Biochemist: Which surface does the nanobody cover on this carbohydrate-binding domain-containing protein from Paenibacillaceae?

The target is: MSTLQEIGIYTCEYVNDAESAWQRIASADLVDVVTGDAVREETKVKACWDDRALYVRFECVDTYAITQFTNRKDPLWEQDVVEMFIDEEGDCKRYMELVVSPNVVLCDLMIDHQDDSNPLSFKTDKEWEVQGFEQTIETEGERRIYTFKIPFSNFAKAPEAGTEWRINFFRIDEEPDGTRHYQAWSPTGAVNYHIADRFGRLAFRKA

The starting nanobody is: DVQLVESGGGLVQPGGSLRLSCAASESSDFVDYEAWYRQGPGEQRELVAVILYNGMIEYADSVKGRFTISRDNAKNMVYLLMSNLRPEDTAVYYCNRGYDTPWGQGTQVTVSS

Co-folded model of the target and the binder:
């Protein structure tokens, strides 16, 4: 295992209207999931919240994308995707996995670990579905912009100012020859997105 | 109830190669991961290699560069190609396809001169 930096914090600012706020919201970079090094196709992520939902935006440099899957729950990770892993309790045990392809297809899963000391103790609930999830994808030049709304009704409790969740943001970037690049906001040190104790901290703030 | 059957083990000299196979009694719509574990005499079972449902592959440090995990979904088979074998690789090897999947009998690999 390579030496990784300490877990980062993303300050998630309260907003009245996410669409008008995105330009002023601070971004975080995704990096190589194993090494933390800069990636070949840049990805920036932003997050903000209001009383109803968490809003997330991925801004991806994306000169090539394959979008062959069309059905919810399809194995989207076999091609280009962005992903969000959200652990409301911060316990490294139960978290949602939301995977979205460039053609706006969703694979939503709930993950449950059975043994905190074993990163392969997870079990996947394919029958769980996120409710009220909204997604839009826009193209601006060589950039693909994903914008998501994740209603708090999907969680045990809506956050308040000072609430902190554990979260990670991921991207799989595939080259035309099939070479795959794995990006993460908080690198896990291995090609494994399910190392939950490496998730970053999402701090809900309201000024 | 899916049964997993490991095969391909044997006696081999140091530096040799073996390919282990894992057959499932039934196909499954979805598995969380497919993995190889090994257990040496008096030791706990340890992870050797894994392919996650999303295609990500991870190896134990002790086998990186020498072992290769692969799968053939059409045949419902998982393989472990072991190269440059060492005496410390001697163990019973087991495959598994997700947490709480029952263990099979395993296949013995013995590396000795």
């Amino acid at each position: 295992m390579s030496t990784l930096q300490e877990i980062g914090i993303y300050t998630c600012e309260y907003v009245n209207d996410a669409e008008s706020a995105w330009q002023r919201i601070a971004s975080a970079d995704l990096v190589d999931v194993v090494t933390g090094d800069a990636v070949r196709e840049e990805t920036k992520v932003k997050a903000c919240w209001d009383d109803r939902a968490l809003y997330v935006r991925f801004e991806c440099v994306d000169t090539y994308a394959i979008t062959q899957f069309t059905n919810r729950k399809d194995p989207l990770w076999e091609q280009d995707v962005v992903e969000m892993f959200i652990d409301e309790e911060g316990d490294c045990k139960r978290y949602m996995e939301l995977v979205v392809s460039p053609n706006v297809v969703l694979c939503d899963l709930m993950i449950d670990h059975q043994d905190d000391s074993n990163p392969l103790s997870f079990k996947t609930d394919k029958e769980w579905e996120v409710q009220g999830f909204e997604q839009t994808i826009e193209t601006e030049g060589e950039r693909r912009i994903y914008t998501f709304k994740i209603p708090f009704s999907n969680f045990a409790k809506a956050p308040e100012a000072g609430t902190e969740w554990r979260i990670n943001f991921f991207r799989i970037d595939e080259e035309p020859d099939g070479t795959r690049h794995y990006q993460a906001w908080s690198p896990t040190g291995a090609v494994n997105y399910h190392i939950a104790d490496r998730f970053g901290r999402l701090a809900f703030r309201k000024a | 109830d899916v049964q997993l059957v490991e095969s391909g083990g044997g006696l081999v000299q140091p530096g040799g190669s073996l390919r282990l196979s894992c057959a499932a009694s039934e196909s499954s719509d979805f598995v969380d991961y497919e993995a190889w574990y090994r257990q040496g005499p008096g030791e706990q079972r340890e992870l050797v290699a894994v392919i996650l449902y999303n295609g990500m592959i991870e190896y134990a440090d002790s086998v990186k560069g020498r072992f290769t995990i692969s799968r053939d979904n059409a045949k419902n088979m998982v393989y472990l190609l072991m190269s440059n074998l060492r005496p410390e690789d001697t163990a019973v090897y087991y495959c598994n396809r997700g947490y709480d999947t029952p263990w099979g009998q395993g296949t013995q690999v013995t590396v000795s001169s």

Structural biologist: It covers a patch where the target's hydrophobic W77, L109, L120 and F122 mix with polar E97, K123, T124 and H194. All three CDR loops take part. Numbering runs sequentially along each chain, without an antibody scheme. Every structure and outcome here is computed, and none is measured.

Biochemist: What does the swap D32Y in the binder's CDR1 do?

Structural biologist: Predicted affinity falls sharply. D32 lies against the target's K123 and hydrogen-bonds to the backbone and side chain of T124. The tyrosine version cannot be placed reliably, so I can only infer that a bulky ring is a poor substitute for a short hydrogen-bond acceptor. D32 stays.

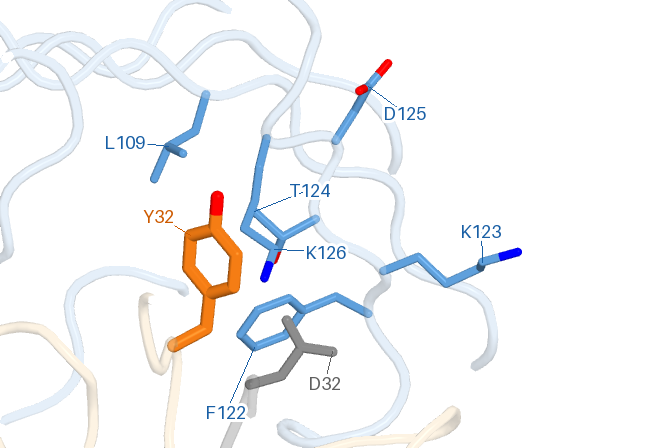
D32Y with target residues K123 and T124, showing the old side chain in gray, the new one in orange and the target in blue. Here and below, any dashes link polar atoms that lie close in one sampled model; the text follows the consensus of the predictions, so the two can differ.

Biochemist: And D100S, in CDR3?

Structural biologist: That lowers predicted affinity. D100 forms a salt bridge with the target's K123, which neutral serine cannot make. That may be the cost, though the variant's pose is uncertain. The starting design remains the running best.

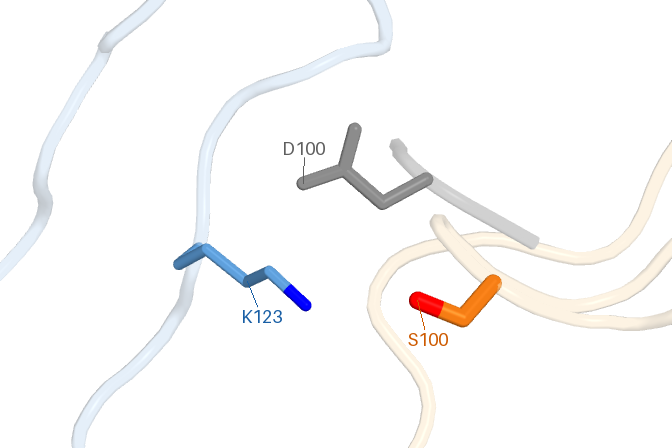
D100S beside the target's K123.

Biochemist: What about F30W in CDR1?

Structural biologist: Predicted affinity rises, giving a new running best. Tryptophan keeps phenylalanine's contacts with the target's W77, T124 and K126, reaches L109 and hydrogen-bonds to T124. The larger ring and its NH donor plausibly outweigh the backbone hydrogen bond that the binder's Y53 loses with W77.

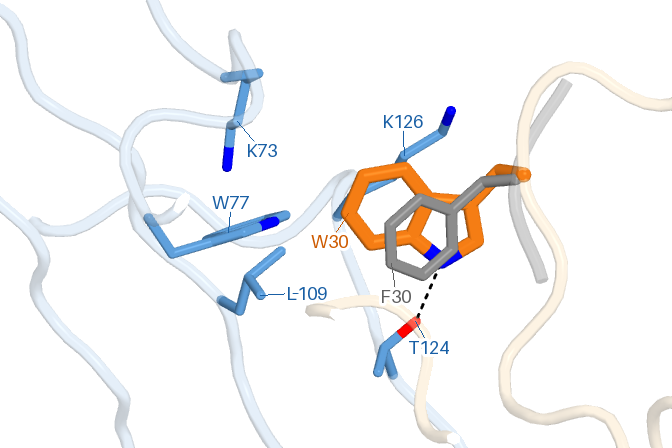
F30W among target residues W77, L109, T124 and K126.

Biochemist: How does N54V in CDR2 fare?

Structural biologist: There is a large fall in predicted affinity, so N54 stays. Asparagine rests on the target's W77, whereas valine meets Y182 and V191 in a shifted pose. Other contacts form, but the binder's W30 and D32 lose hydrogen bonds to the target's T124, which may explain the damage.

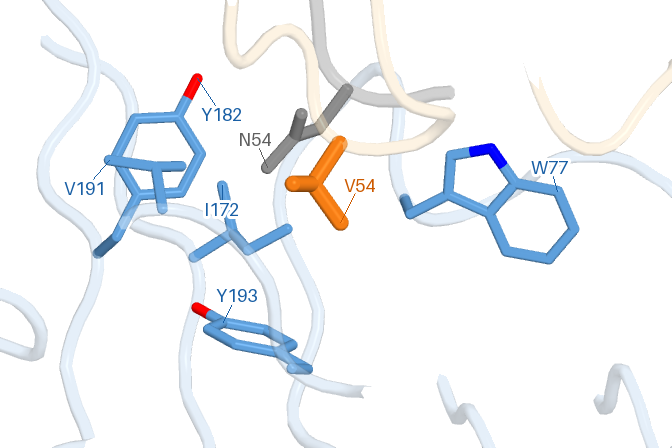
N54V, with the old binder laid onto the new pose, near target residues W77, Y182 and V191.

Biochemist: Suppose L52I and Y53P in CDR2 come with N96P in CDR3?

Structural biologist: Predicted affinity falls, and all three are dropped. Y53 nestles among the target's W77, L109, F122 and T124 and hydrogen-bonds to E97 and H194; proline touches only W77. Binder position 52 trades H194 for F122, while 96 has no steady contact either way. I suspect the missing tyrosine, but this round cannot separate the swaps.

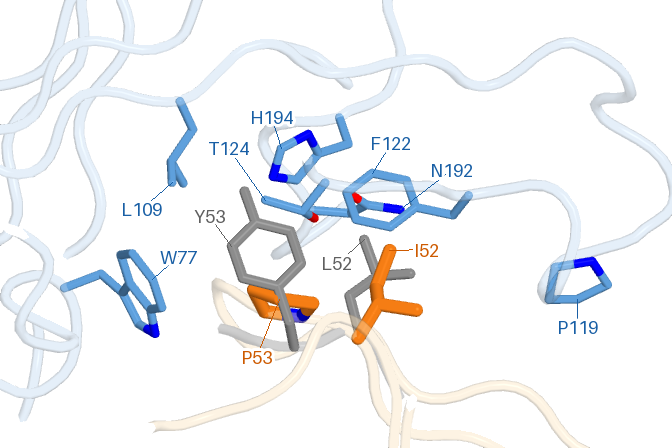
Y53P and L52I with target residues W77, F122 and H194.

Biochemist: What happens with W30T and Y33L in CDR1, plus Y53S?

Structural biologist: Predicted affinity falls steeply, and the running best stands. The swaps remove the W30 and Y53 rings from around the target's W77, and the Y33 ring from L120 and F122. Losing so much aromatic surface is a likely cause, but there is no trustworthy pose to inspect.

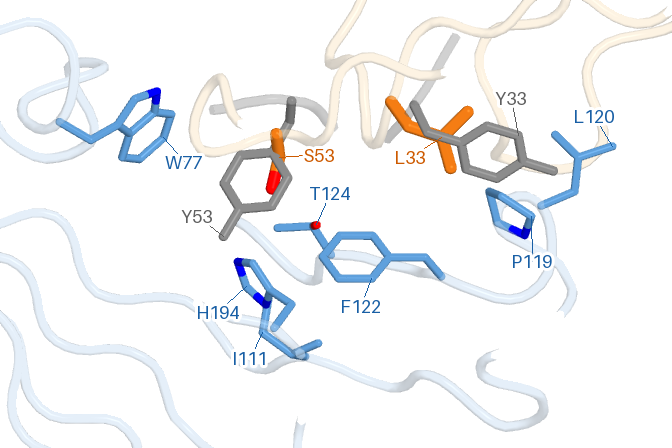
Y53S and Y33L with target residues W77, L120, F122 and H194.

Biochemist: And Y33L alone?

Structural biologist: It raises predicted affinity and joins the running best. Leucine gives up tyrosine's hydrogen bond to the target's L120 backbone but still touches L120 and F122. The binder's N96 and W103 now reach L120 too, and its Y99 makes a backbone hydrogen bond there. A smaller side chain seems to let these neighbours close in. The previous round's fall therefore probably involves W30T, Y53S or both.

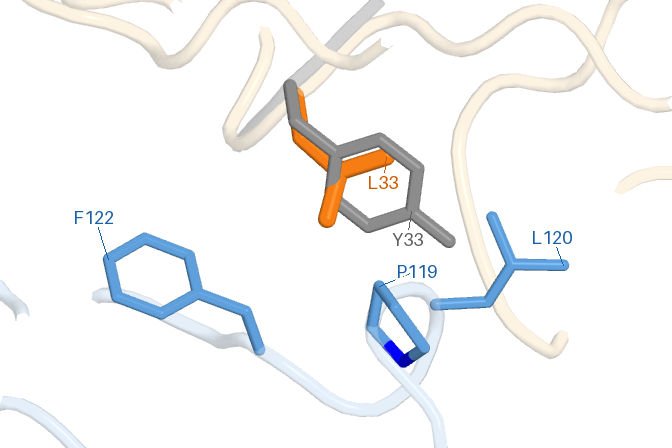
Y33L beside the target's P119, L120 and F122.

Biochemist: How about A35S in CDR1 together with Y53W and N54F?

Structural biologist: Predicted affinity goes down, so none is kept. The pose moves, and tryptophan at 53 retains broad packing without tyrosine's hydrogen bonds to the target's E97 and H194. Phenylalanine at 54 leaves W77 for F122, N192 and H194, while serine loses alanine's faint contact with L120. The missing hydrogen bonds may matter, but no swap is isolated.

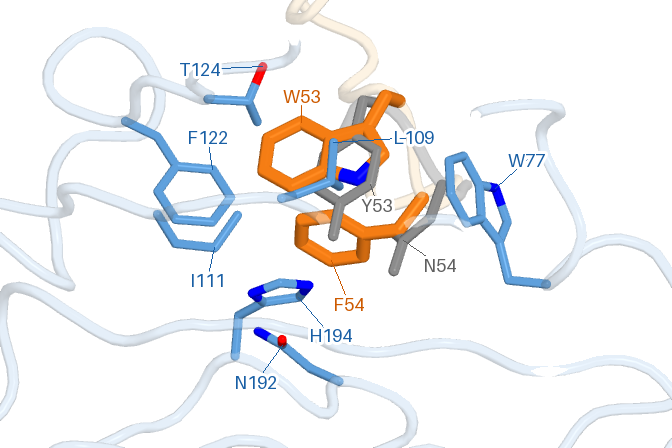
Y53W and N54F with target residues W77, F122, N192 and H194.

Biochemist: What does Y53I do by itself?

Structural biologist: It brings a large fall in predicted affinity and is discarded. Of tyrosine's target partners, isoleucine keeps only W77, and the salt bridge from binder D100 to target K123 also goes. Being hydrophobic is apparently insufficient without tyrosine's reach and hydroxyl.

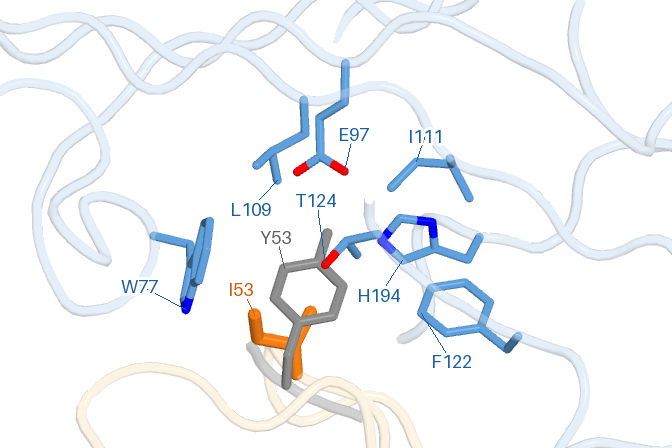
Y53I among the target's W77, E97, F122 and H194.

Biochemist: And L52Y, N54D and I57M together in CDR2?

Structural biologist: Predicted affinity rises, and all three enter the running best. Position 52 keeps the target's F122 but leaves H194. Aspartate stays against W77 and adds a hydrogen bond to H194, despite the like charge of the target's nearby E97. Position 57, which only grazed V191 and N192, now hydrogen-bonds to V191, backbone to backbone.

Elsewhere, binder Y53 gains target I111 and binder M56 gains H194, while L33 loses L120 and D100 its salt bridge. A better-seated CDR2 may outweigh those losses, but the credit belongs to the set.

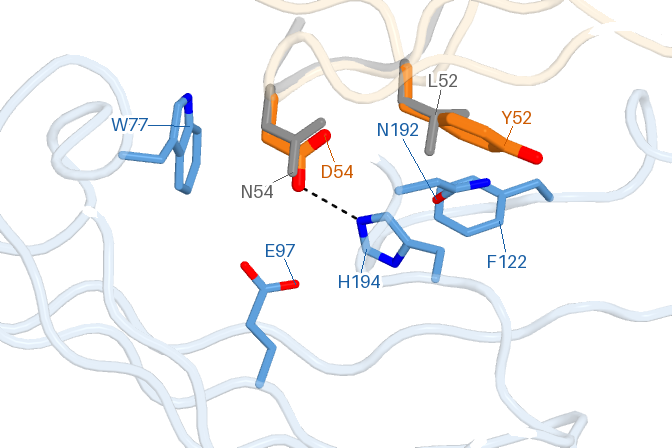
L52Y and N54D with target residues W77, E97, F122 and H194.

Biochemist: What comes of Y53K on that design?

Structural biologist: Predicted affinity plunges, so Y53 stays. Lysine could in principle pair with the target's E97, but no dependable pose emerges. A flexible, charged chain presumably cannot replace a ring lying among the target's W77, L109, I111 and F122.

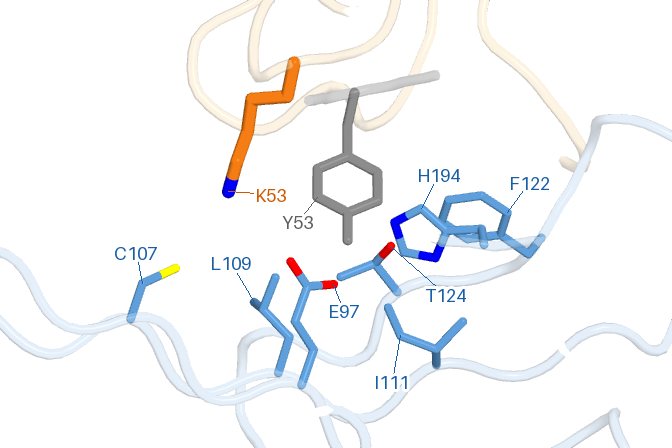
Y53K with the target's E97, L109, I111 and F122.

Biochemist: And Y53T?

Structural biologist: Predicted affinity falls, though less drastically, and the swap is dropped. Threonine makes just a backbone hydrogen bond to the target's W77, its hydroxyl probably too short in reach for E97 and H194. The binder's Y52 and D54 pick up packing against H194, perhaps softening the loss, while its W30 loses W77.

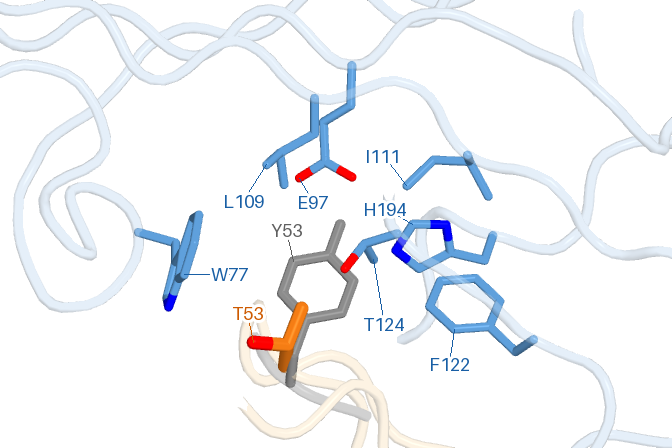
Y53T near target residues W77, E97 and H194.

Biochemist: Next door, what about D54G?

Structural biologist: The fall in predicted affinity is large, and D54 is retained. Glycine only brushes the target's W77 and loses the hydrogen bond to H194. The binder's Y53 also loses its bond to the target's E97. Taken with the valine result, this suggests that a short polar side chain helps position the loop.

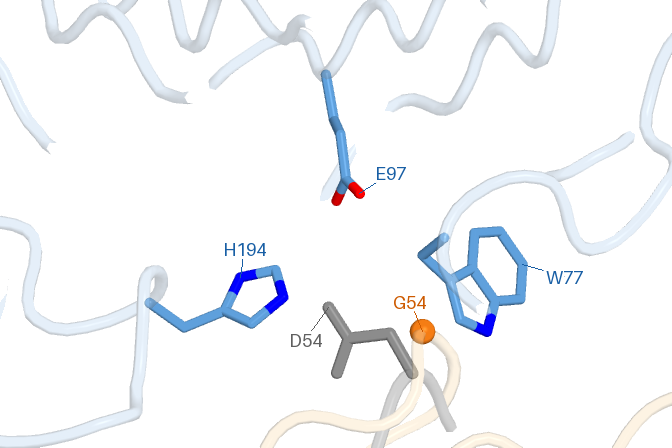
D54G with the target's W77, E97 and H194.

Biochemist: Further along CDR2, how does E58N compare?

Structural biologist: Predicted affinity is about level, so the running best keeps E58. Either residue merely skims the target's N192, and the charge seems to matter little.

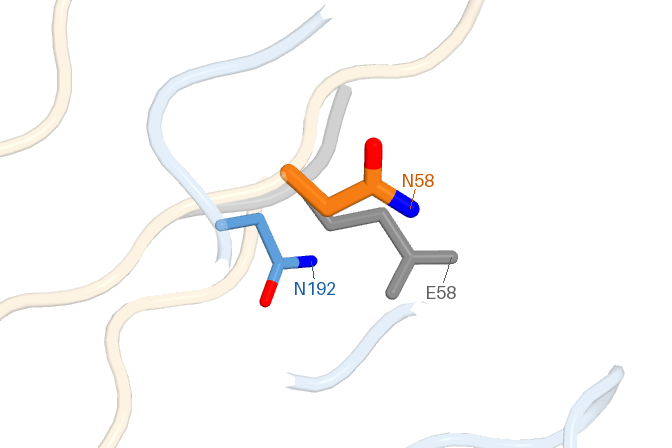
E58N beside the target's N192.

Biochemist: What does M57Q do?

Structural biologist: It leaves predicted affinity essentially unchanged, and M57 stays. Glutamine preserves the hydrogen bond to the target's V191, which runs between backbones and so probably tolerates this change of side chain.

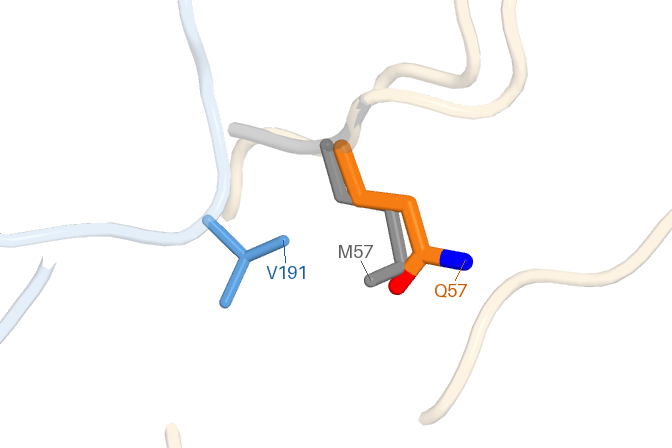
M57Q next to the target's V191.

Biochemist: And M56H, in the same loop?

Structural biologist: Predicted affinity falls, so methionine is kept. Histidine touches the same target residues, Y182 and the loop from V191 to H194, and even adds a hydrogen bond to the V191 backbone. The contacts don't explain this result.

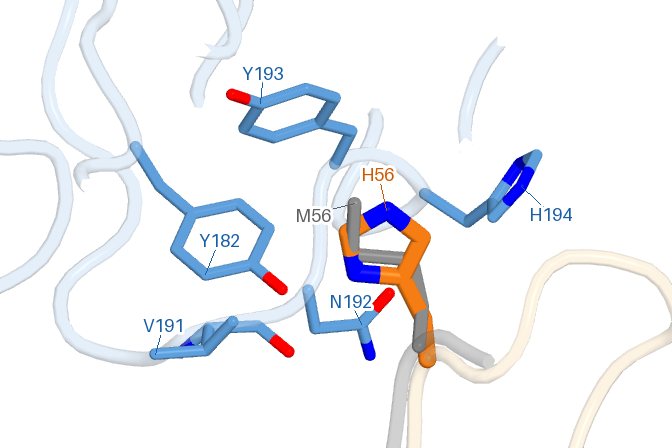
M56H among target residues Y182, V191, N192, Y193 and H194.

Biochemist: Which design is best overall?

Structural biologist: The one carrying F30W, Y33L, L52Y, N54D and I57M. Its predicted affinity is far above the starting design's, and its interface is modelled with confidence.

Its sequence is: DVQLVESGGGLVQPGGSLRLSCAASESSDWVDLEAWYRQGPGEQRELVAVIYYDGMMEYADSVKGRFTISRDNAKNMVYLLMSNLRPEDTAVYYCNRGYDTPWGQGTQVTVSS

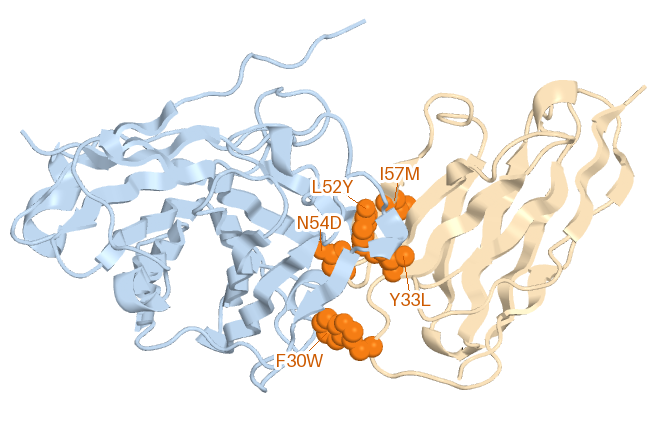
The whole final complex, with the target pale blue, the binder pale orange and the side chains that differ from the start as orange spheres.

Biochemist: So what does this target want from a binder?

Structural biologist: The predictions favor aromatic rings that also hydrogen-bond, set against the target's W77 and L109: tryptophan at binder position 30, bonding to T124, and tyrosine at 53, bonding to E97 and H194. They favor short polar side chains alongside, with aspartate at 32 for T124 and aspartate or asparagine at 54 by W77. Leucine is preferred to tyrosine at 33, against the target's F122, and methionine to histidine at 56. The binder's Y52, D54 and M57 are supported as a set, while 57 tolerates glutamine and 58 asparagine.

They argue against replacing Y53, putting tyrosine at 32, or using valine or glycine at 54. Serine at 100 also lowers predicted affinity in the starting design, although the aspartate's salt bridge is absent from the final model.